Mutations in a nanobody modelled against endoribonuclease YbeY

The starting design was a 123-residue nanobody that sat on bacterial endoribonuclease YbeY mainly through its CDR2 and CDR3 loops. None of the binders was made or assayed, and all structures and outcomes are computed. Numbering runs sequentially along each chain rather than by an antibody scheme.

Target sequence: MTRPIVLHHTPGCGTAAEADAAVRALAGAMDALGIDAAAEVALVLTDDAELRRLNLAFRGLDKPTDVLSFPSDPDDLPPGEPPYLGDIVISVAYAAAGAAQAGHPLARELCLLAVHGLLHLVGHEDASEAGAEAMRRLEVELGVRAAEDG

Starting nanobody: QVQLVESGGGLVQAGGSLRLSCAASGRTSSTDAYGWFRQAPGKERESVAAIRRRSTFAHYADSVKGRFTISRDNSKNTVYLQMNSLKPEDTAVYYCAATDRLFAYDPEEFDYWGQGTQVTVSS

This is the structural model for those sequences.
Amino acid sequence: MTRPIVLHHTPGCGTAAEADAAVRALAGAMDALGIDAAAEVALVLTDDAELRRLNLAFRGLDKPTDVLSFPSDPDDLPPGEPPYLGDIVISVAYAAAGAAQAGHPLARELCLLAVHGLLHLVGHEDASEAGAEAMRRLEVELGVRAAEDG
Amino acid sequence: QVQLVESGGGLVQAGGSLRLSCAASGRTSSTDAYGWFRQAPGKERESVAAIRRRSTFAHYADSVKGRFTISRDNSKNTVYLQMNSLKPEDTAVYYCAATDRLFAYDPEEFDYWGQGTQVTVSS
Repeated sequence: MTRPIVLHHTPGCGTAAEADAAVRALAGAMDALGIDAAAEVALVLTDDAELRRLNLAFRGLDKPTDVLSFPSDPDDLPPGEPPYLGDIVISVAYAAAGAAQAGHPLARELCLLAVHGLLHLVGHEDASEAGAEAMRRLEVELGVRAAEDG
Repeated sequence: QVQLVESGGGLVQAGGSLRLSCAASGRTSSTDAYGWFRQAPGKERESVAAIRRRSTFAHYADSVKGRFTISRDNSKNTVYLQMNSLKPEDTAVYYCAATDRLFAYDPEEFDYWGQGTQVTVSS
């Protein structure tokens, strides 16, 4: 079954194959988390300038970031339409730098960031150390983060 | 494909309040954002506020922050602009607009426009 993931892919921000990998990882994570099959999510692959603009315009923070999540308001969704989780917005340039630093392909980094954004849409937080650890564990379980050596 | 009709404009004294409404019809399910814009005589059209159709994330121009609130009622396909603490410099024709672009708030990003409603704030 095809999940309603709406891709917004800015020209020049990663290849179509890299975007498709992120969409598949996001779909797989939504399946593993038991998210309503009808629930829509927007995945936006764009640049640093756009994330800085959105962070400032809608969050009041003027700084670059690799991923932003904008949850829906479930109490105010349009009647008669499918559920909407919200938007995941990724800077591909920021992700490419992170992928290079980590020594893995951009496609893998985009998969990680897409799933990370999904976890925020469904209510996880990583502001606390406990929340960050819980999110990292989920990302390992969802197949987008390598398990730590231990 | 989306029609927009503004109402609620009028004459108000400085410090007063008005609530603008924008009724949307047509293919509203394809819309991702609504916005309020204004144009004073001799000036270019400028952003006032924008809101996502399926969330409460909103953007406000610096000149209206804390005084104006954009909202919507998706059951009525209606967008509102609550304008408080009005100043003479808020005098303008106010336009409602819609777009299918995510996170839009600049006029260039909006495709469908209403006819406008006049707001006049006297000193």

In CDR2, Arg52, Arg53 and Arg54 formed salt bridges with the target's Asp87, Glu81 and Glu40, respectively. Binder Phe57 and the CDR3 residue Phe103 rested on a hydrophobic patch around target Phe58 and Phe70, while binder Tyr105 lay along the helix bearing target Arg53 and Ala57. Framework residues Arg72 and Asn74 reached the target's loop at Asp76. Each design was built from, and compared with, the best one so far, called the incumbent.

Design 1. With R54E+Y105F, the modelled interface deteriorated sharply, and no reliable pose emerged. Binder Arg54 had paired with target Glu40 and lain against Pro78 and Tyr84, so a glutamate there would face a like charge. Phenylalanine at CDR3 position 105 also lacked the hydroxyl that probably made the hydrogen bond to target Arg53. Either change could have been responsible.

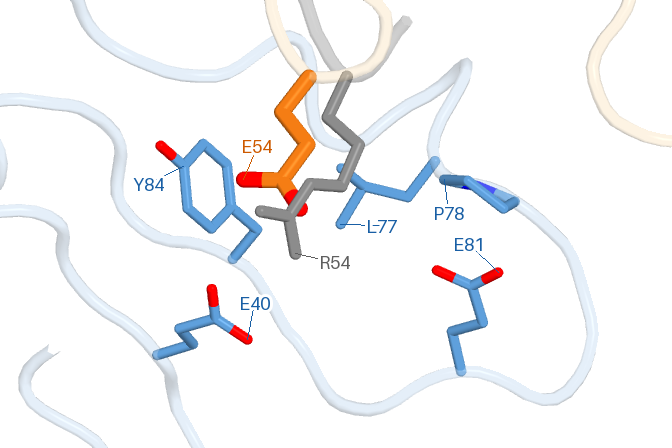
R54E, laid onto the earlier pose near target Glu40, Pro78 and Tyr84, with the old side chain gray, the new one orange and target residues blue. In every panel, a dashed line is a polar contact in that particular model; the text counts only contacts that most of the models share.

Design 2. R52D+F57I caused a large deterioration of the modelled interface, whose geometry became uncertain. Aspartate would put a negative charge where binder Arg52 had bridged to target Asp87. Isoleucine, though hydrophobic, lacks the flat ring that Phe57 had set against target Phe58, Phe70 and Pro71. The two effects could not be separated.

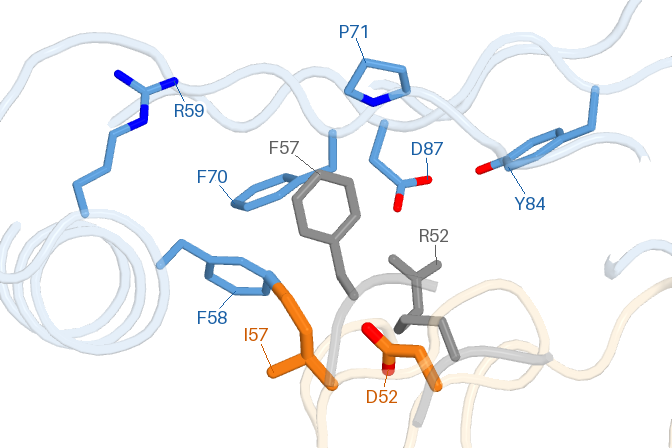
R52D+F57I with target Phe58, Phe70, Pro71 and Asp87.

Design 3. S55W alone made the modelled interface much worse and left the nanobody without a dependable placement. Ser55, in CDR2, had only grazed target Pro71, Ser72 and Asp73. Its light contact apparently did not mean spare room, and the indole was probably too large to fit beside this loop.

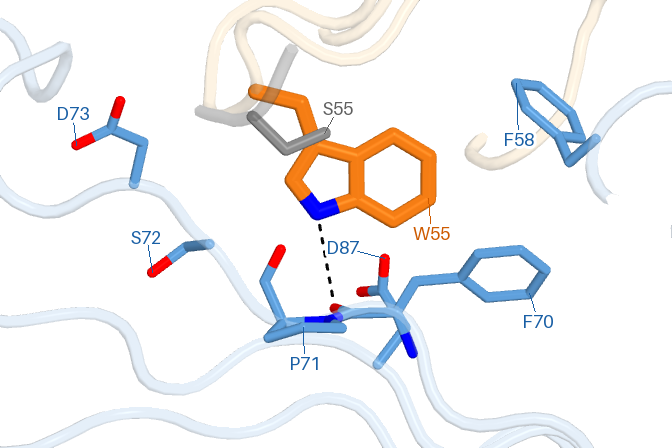
S55W with target Phe70, Pro71, Ser72 and Asp73.

Design 4. The mutations R54F+A58I led to a steep deterioration, with no trustworthy model of the interface. Phenylalanine might have covered target Pro78 and Tyr84, but could not replace the salt bridge from Arg54 to Glu40. Isoleucine added bulk where binder Ala58 had brushed target Ala57 and Phe58, which may also have contributed.

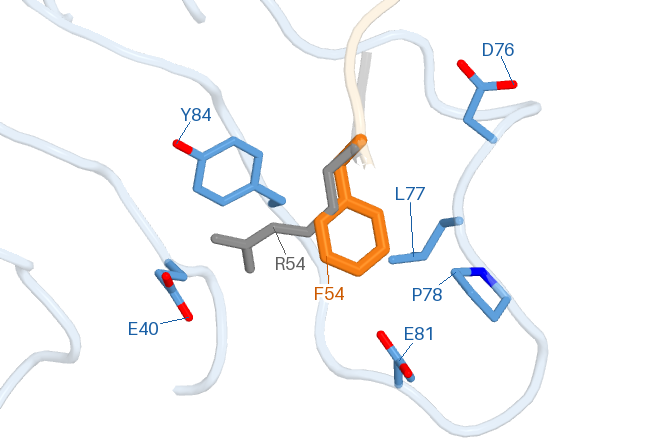
R54F with target Glu40, Pro78 and Tyr84.

Design 5. For R52V+S55N, the modelled interface again deteriorated greatly and could not be placed with confidence. Valine removed the binder's charge pairing with target Asp87, and asparagine enlarged the side chain beside the target's Pro71 to Asp73. Crowding at position 55 would agree with design 3, although neither mutation was isolated.

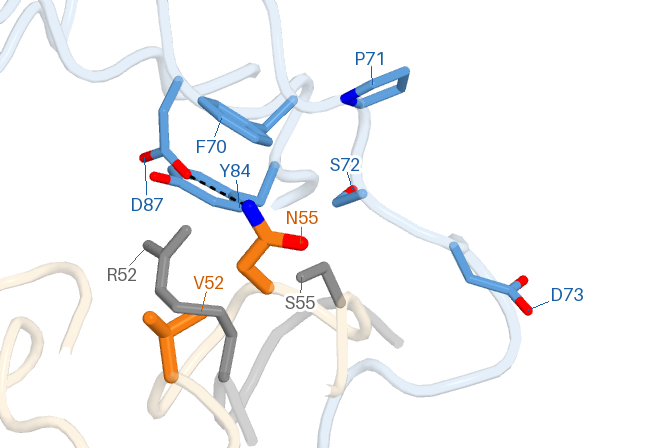
R52V+S55N with target Pro71, Ser72, Asp73 and Asp87.

Design 6. A33T+A58T improved the modelled interface, and this design became the incumbent. Position 33, in CDR1, had no persistent target contact before or after, and Thr58 merely skimmed target Ala57. Nearby, however, binder Arg52 gained a hydrogen bond to target Tyr84, and Ser55 settled against Phe70 and hydrogen-bonded to Asp87, while binder Phe57 left target Pro71. One or both threonines may have helped indirectly by adjusting how CDR2 sat.

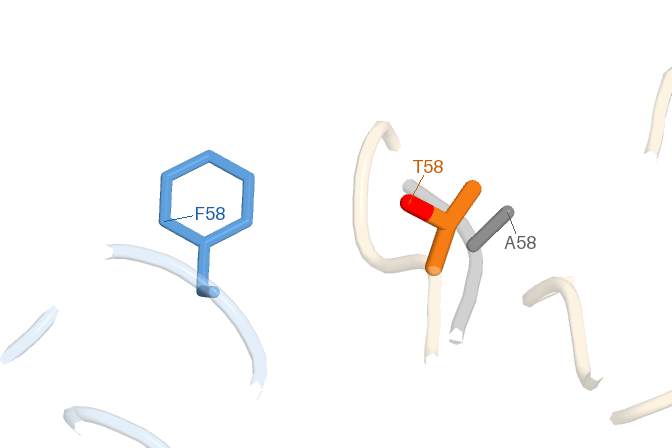
A58T beside target Phe58.

Design 7. Introducing S29R+L102S made the modelled interface deteriorate markedly. In CDR1, Arg29 lay against target Glu81, which the serine had hardly reached, but formed no salt bridge. In CDR3, Leu102 had rested on target His8, whereas Ser102 only brushed His8 and Val6. Binder Ser55 and Phe57 also lost contact with target Phe70 and Ala57, respectively. Reduced nonpolar coverage was a plausible cause.

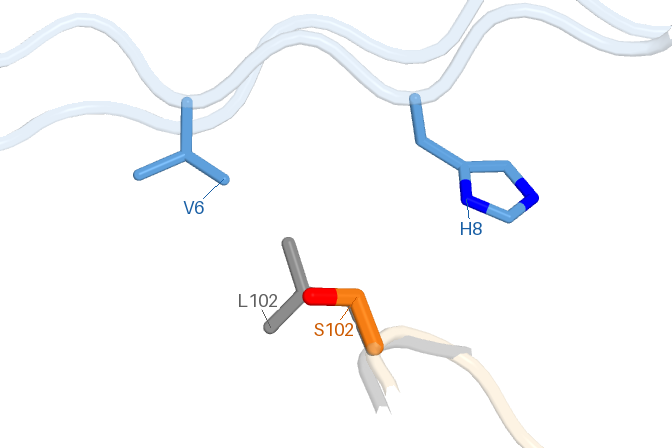
L102S with target Val6 and His8, the old binder laid onto the new pose.

Design 8. R53S+R54I gave a severe deterioration of the modelled interface, and no consistent pose was found. The two binder arginines had engaged target Glu81 and Glu40. Neither replacement carried a charge, so CDR2 probably lost much of its complementarity to this acidic surface.

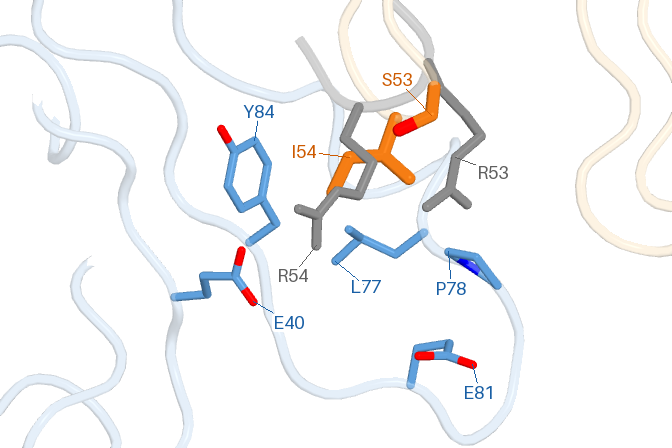
R53S+R54I with target Glu40, Pro78, Glu81 and Tyr84.

Design 9. Under R52F+R53Q, the modelled interface deteriorated heavily and the docking became unreliable. Phenylalanine could reproduce neither the salt bridge from Arg52 to target Asp87 nor its hydrogen bond to Tyr84. Glutamine kept position 53 polar but gave up the charge that had faced target Glu81. Their separate shares were unknown.

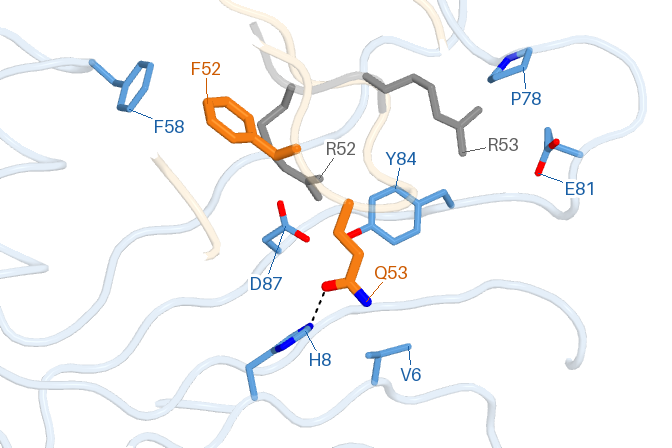
R52F+R53Q with target Glu81, Tyr84 and Asp87.

Design 10. F57K+F103Y produced a much poorer modelled interface, in a different pose. Binder Phe57 had covered target Leu54, Ala57 and Phe70, but Lys57 instead paired with Asp76. Phe103 had lain among target Leu54, Phe70, Asp87 and Val89, whereas Tyr103 contacted Phe58 and Phe70 and hydrogen-bonded to Asp87. The new polar contacts apparently did not make up for disturbing the hydrophobic center.

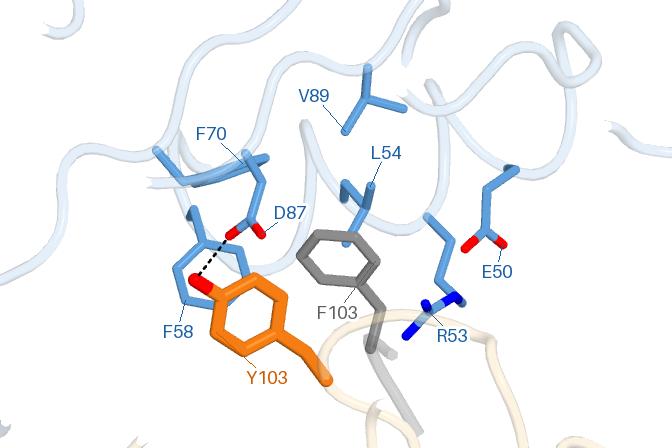
F103Y with target Leu54, Phe58, Phe70, Asp87 and Val89.

Design 11. R52L left the modelled interface about as good as before, and the incumbent was kept. Leucine gave up the bonds to target Asp87 and Tyr84 and leaned on Phe58 instead. Binder Ser55 and Thr56 exchanged contacts with target Phe70, Asp87 and Pro71 for contacts with Ser72 and Asp73, and Arg54 gained a main-chain hydrogen bond to target Asp73. The salt bridge at position 52 thus seemed replaceable, and its loss alone was unlikely to explain designs 2, 5 and 9.

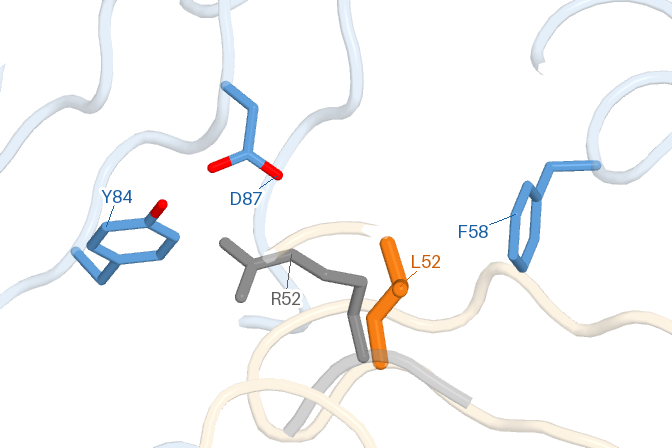
R52L with target Phe58, Tyr84 and Asp87.

Design 12. A large deterioration of the modelled interface followed R54V+Y105E. Val54 kept contact with target Pro78 and Tyr84 but lost the salt bridge to Glu40. Glu105 formed a salt bridge with target Arg53 in place of the tyrosine's hydrogen bond. As in the other Arg54 variants, the missing positive charge was a likely cause, though a second mutation was always present.

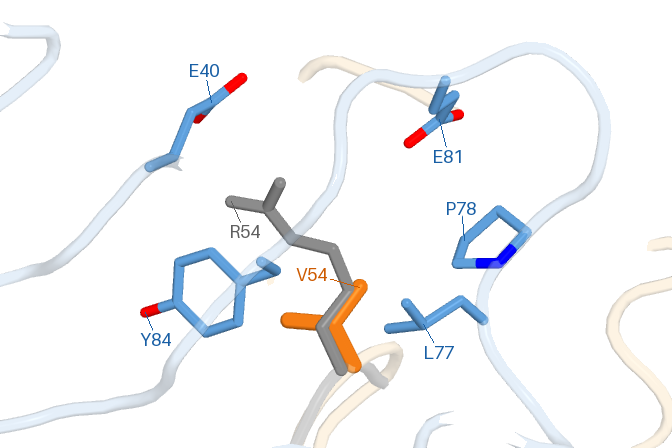
R54V with target Glu40, Pro78 and Tyr84.

Design 13. With R52M+R53Y, the modelled interface deteriorated drastically, leaving no credible pose. The binder's arginines were no longer there to pair with target Asp87 and Glu81. Since leucine had been tolerated at position 52, suspicion fell more on position 53, or on losing both charges together.

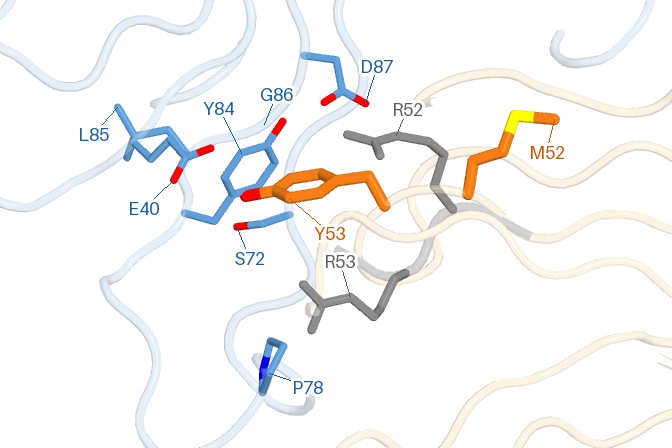
R52M+R53Y, laid onto the earlier pose near target Glu40, Tyr84 and Asp87.

Design 14. T56S brought an improvement in the modelled interface and was carried forward. Serine retained this CDR2 position's main-chain hydrogen bond and close contact with target Pro71, though not the threonine's side-chain hydrogen bond to that residue's backbone. Neighboring Phe57 regained contact with target Phe58. Removing a methyl group may have let the loop settle more closely on the aromatic patch.

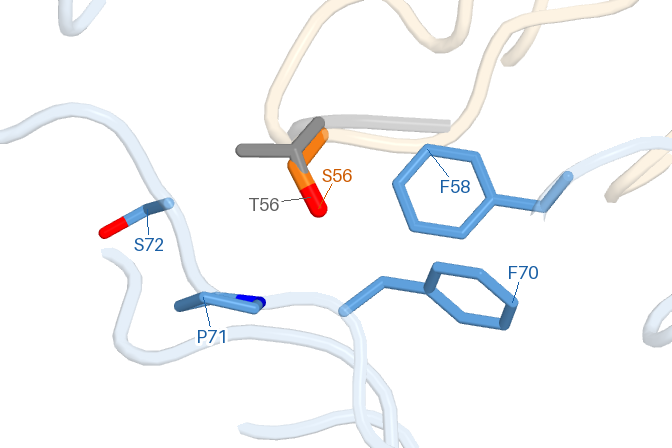
T56S with target Phe58, Phe70, Pro71 and Ser72.

Design 15. S56D made the modelled interface deteriorate. Aspartate kept the main-chain hydrogen bond and contact with target Pro71 and also touched Phe58, so lost contacts did not explain the result. A carboxylate may have been unfavorable against these nonpolar residues and near the target's acidic loop.

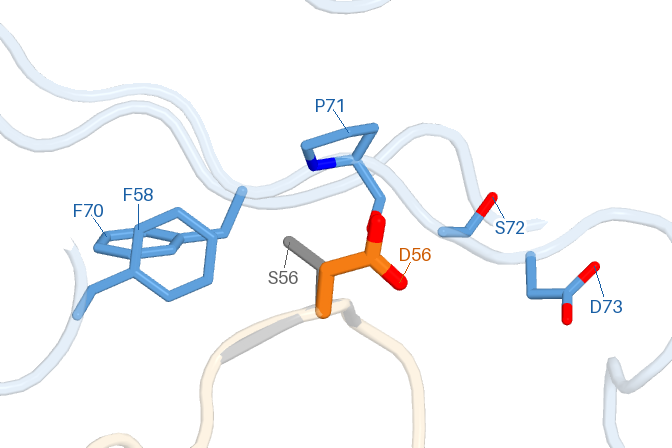
S56D with target Phe58, Pro71 and Asp73.

Design 16. After L102Y, the modelled interface deteriorated substantially. Tyrosine stayed against target His8 and extended to Val44, and binder Ser56 gained a hydrogen bond to the backbone of target Pro71, but Arg52 lost its bond to target Tyr84. These changes hardly accounted for so large an effect. The bigger, more polar side chain perhaps fitted the target's strands less well than leucine.

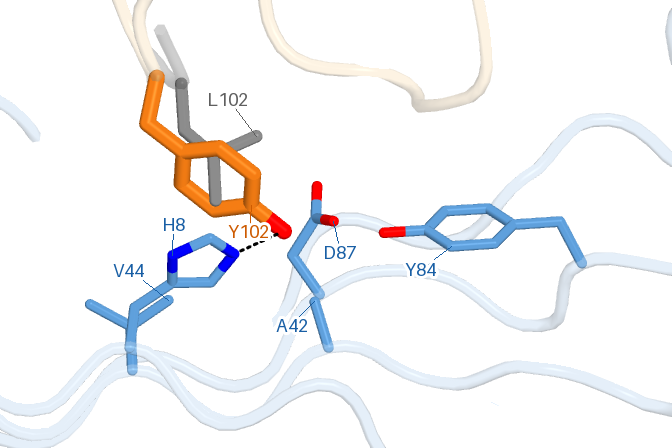
L102Y with target His8, Ala42 and Val44.

Design 17. The modelled interface improved with D100S+R101I, giving a new incumbent. Neither CDR3 position contacted the target consistently before or after, and the only change in contacts was that binder Tyr105 drew away from target Arg53. The contacts therefore did not explain the gain. Replacing the two charged residues may have favored a loop shape that presented Leu102 and Phe103 well.

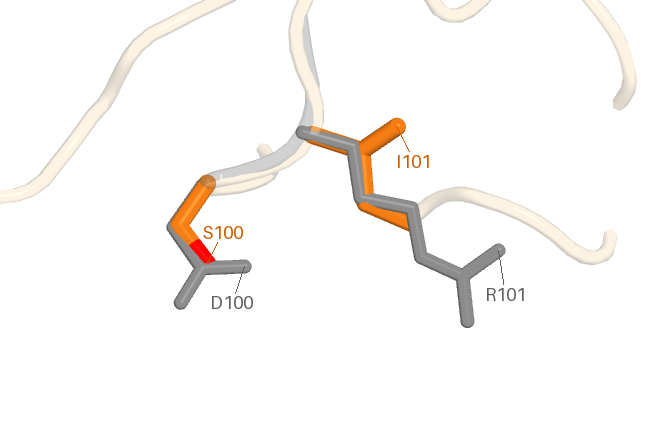
D100S+R101I, with no target residue close enough to be drawn.

Design 18. F57I+Y105R resulted in a pronounced deterioration of the modelled interface. Ile57 touched target Phe70 and Asp87 but no longer covered Leu54, Ala57 and Phe58, and binder Ser55 and Ser56 lost their hold on target Phe70 and Pro71. Arg105 bridged to target Glu50 but brought a like charge close to target Arg53, which the tyrosine had only grazed. New contacts from binder Thr58, Leu102 and Phe103 apparently did not compensate, and either mutation may have been costly.

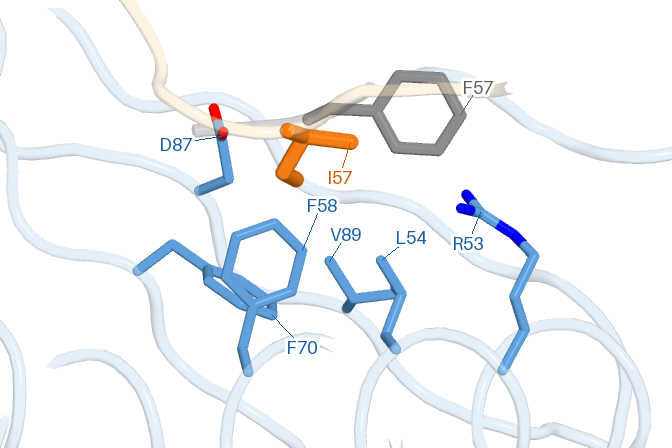
F57I with target Leu54, Phe58, Phe70 and Asp87, the old binder laid onto the new pose.

The best design overall was design 17, which carried A33T+T56S+A58T+D100S+R101I. Its modelled interface was greatly improved over the start and was predicted with confidence.

Final nanobody: QVQLVESGGGLVQAGGSLRLSCAASGRTSSTDTYGWFRQAPGKERESVAAIRRRSSFTHYADSVKGRFTISRDNSKNTVYLQMNSLKPEDTAVYYCAATSILFAYDPEEFDYWGQGTQVTVSS

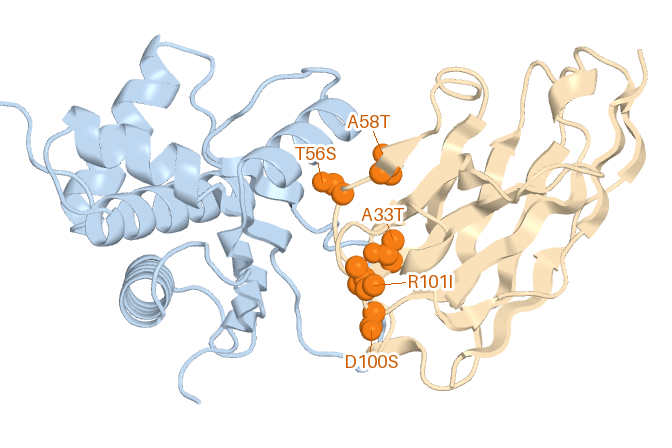
The final complex, with the target pale blue, the binder pale orange and the side chains that differ from the start as orange spheres.

The predictions favored a binder with a hydrophobic center and a positively charged edge. At the center, Phe57 and Phe103 together covered target Leu54, Ala57, Phe58, Phe70 and Val89, with binder Leu102 alongside on target His8. At the edge, binder Arg53 and Arg54 paired with target Glu81 and Glu40, while framework Arg72 and Asn74 held the loop at target Asp76. The support for keeping positions 53, 54, 57 and 103 came from paired mutations only. Position 52 accepted either arginine, facing target Asp87 and Tyr84, or leucine, facing target Phe58.

Small, neutral side chains were favored at binder positions 55 and 56, where serines fitted closely against target Phe70 and Pro71. The predictions argued against tryptophan at 55, aspartate at 56, tyrosine at 102, and combinations that stripped the charge from 53 or 54 or the ring from 57. The modelled gains came from trimming position 56 and from paired changes at positions with little or no target contact (33 and 58, 100 and 101), all of which left the main contacting side chains in place.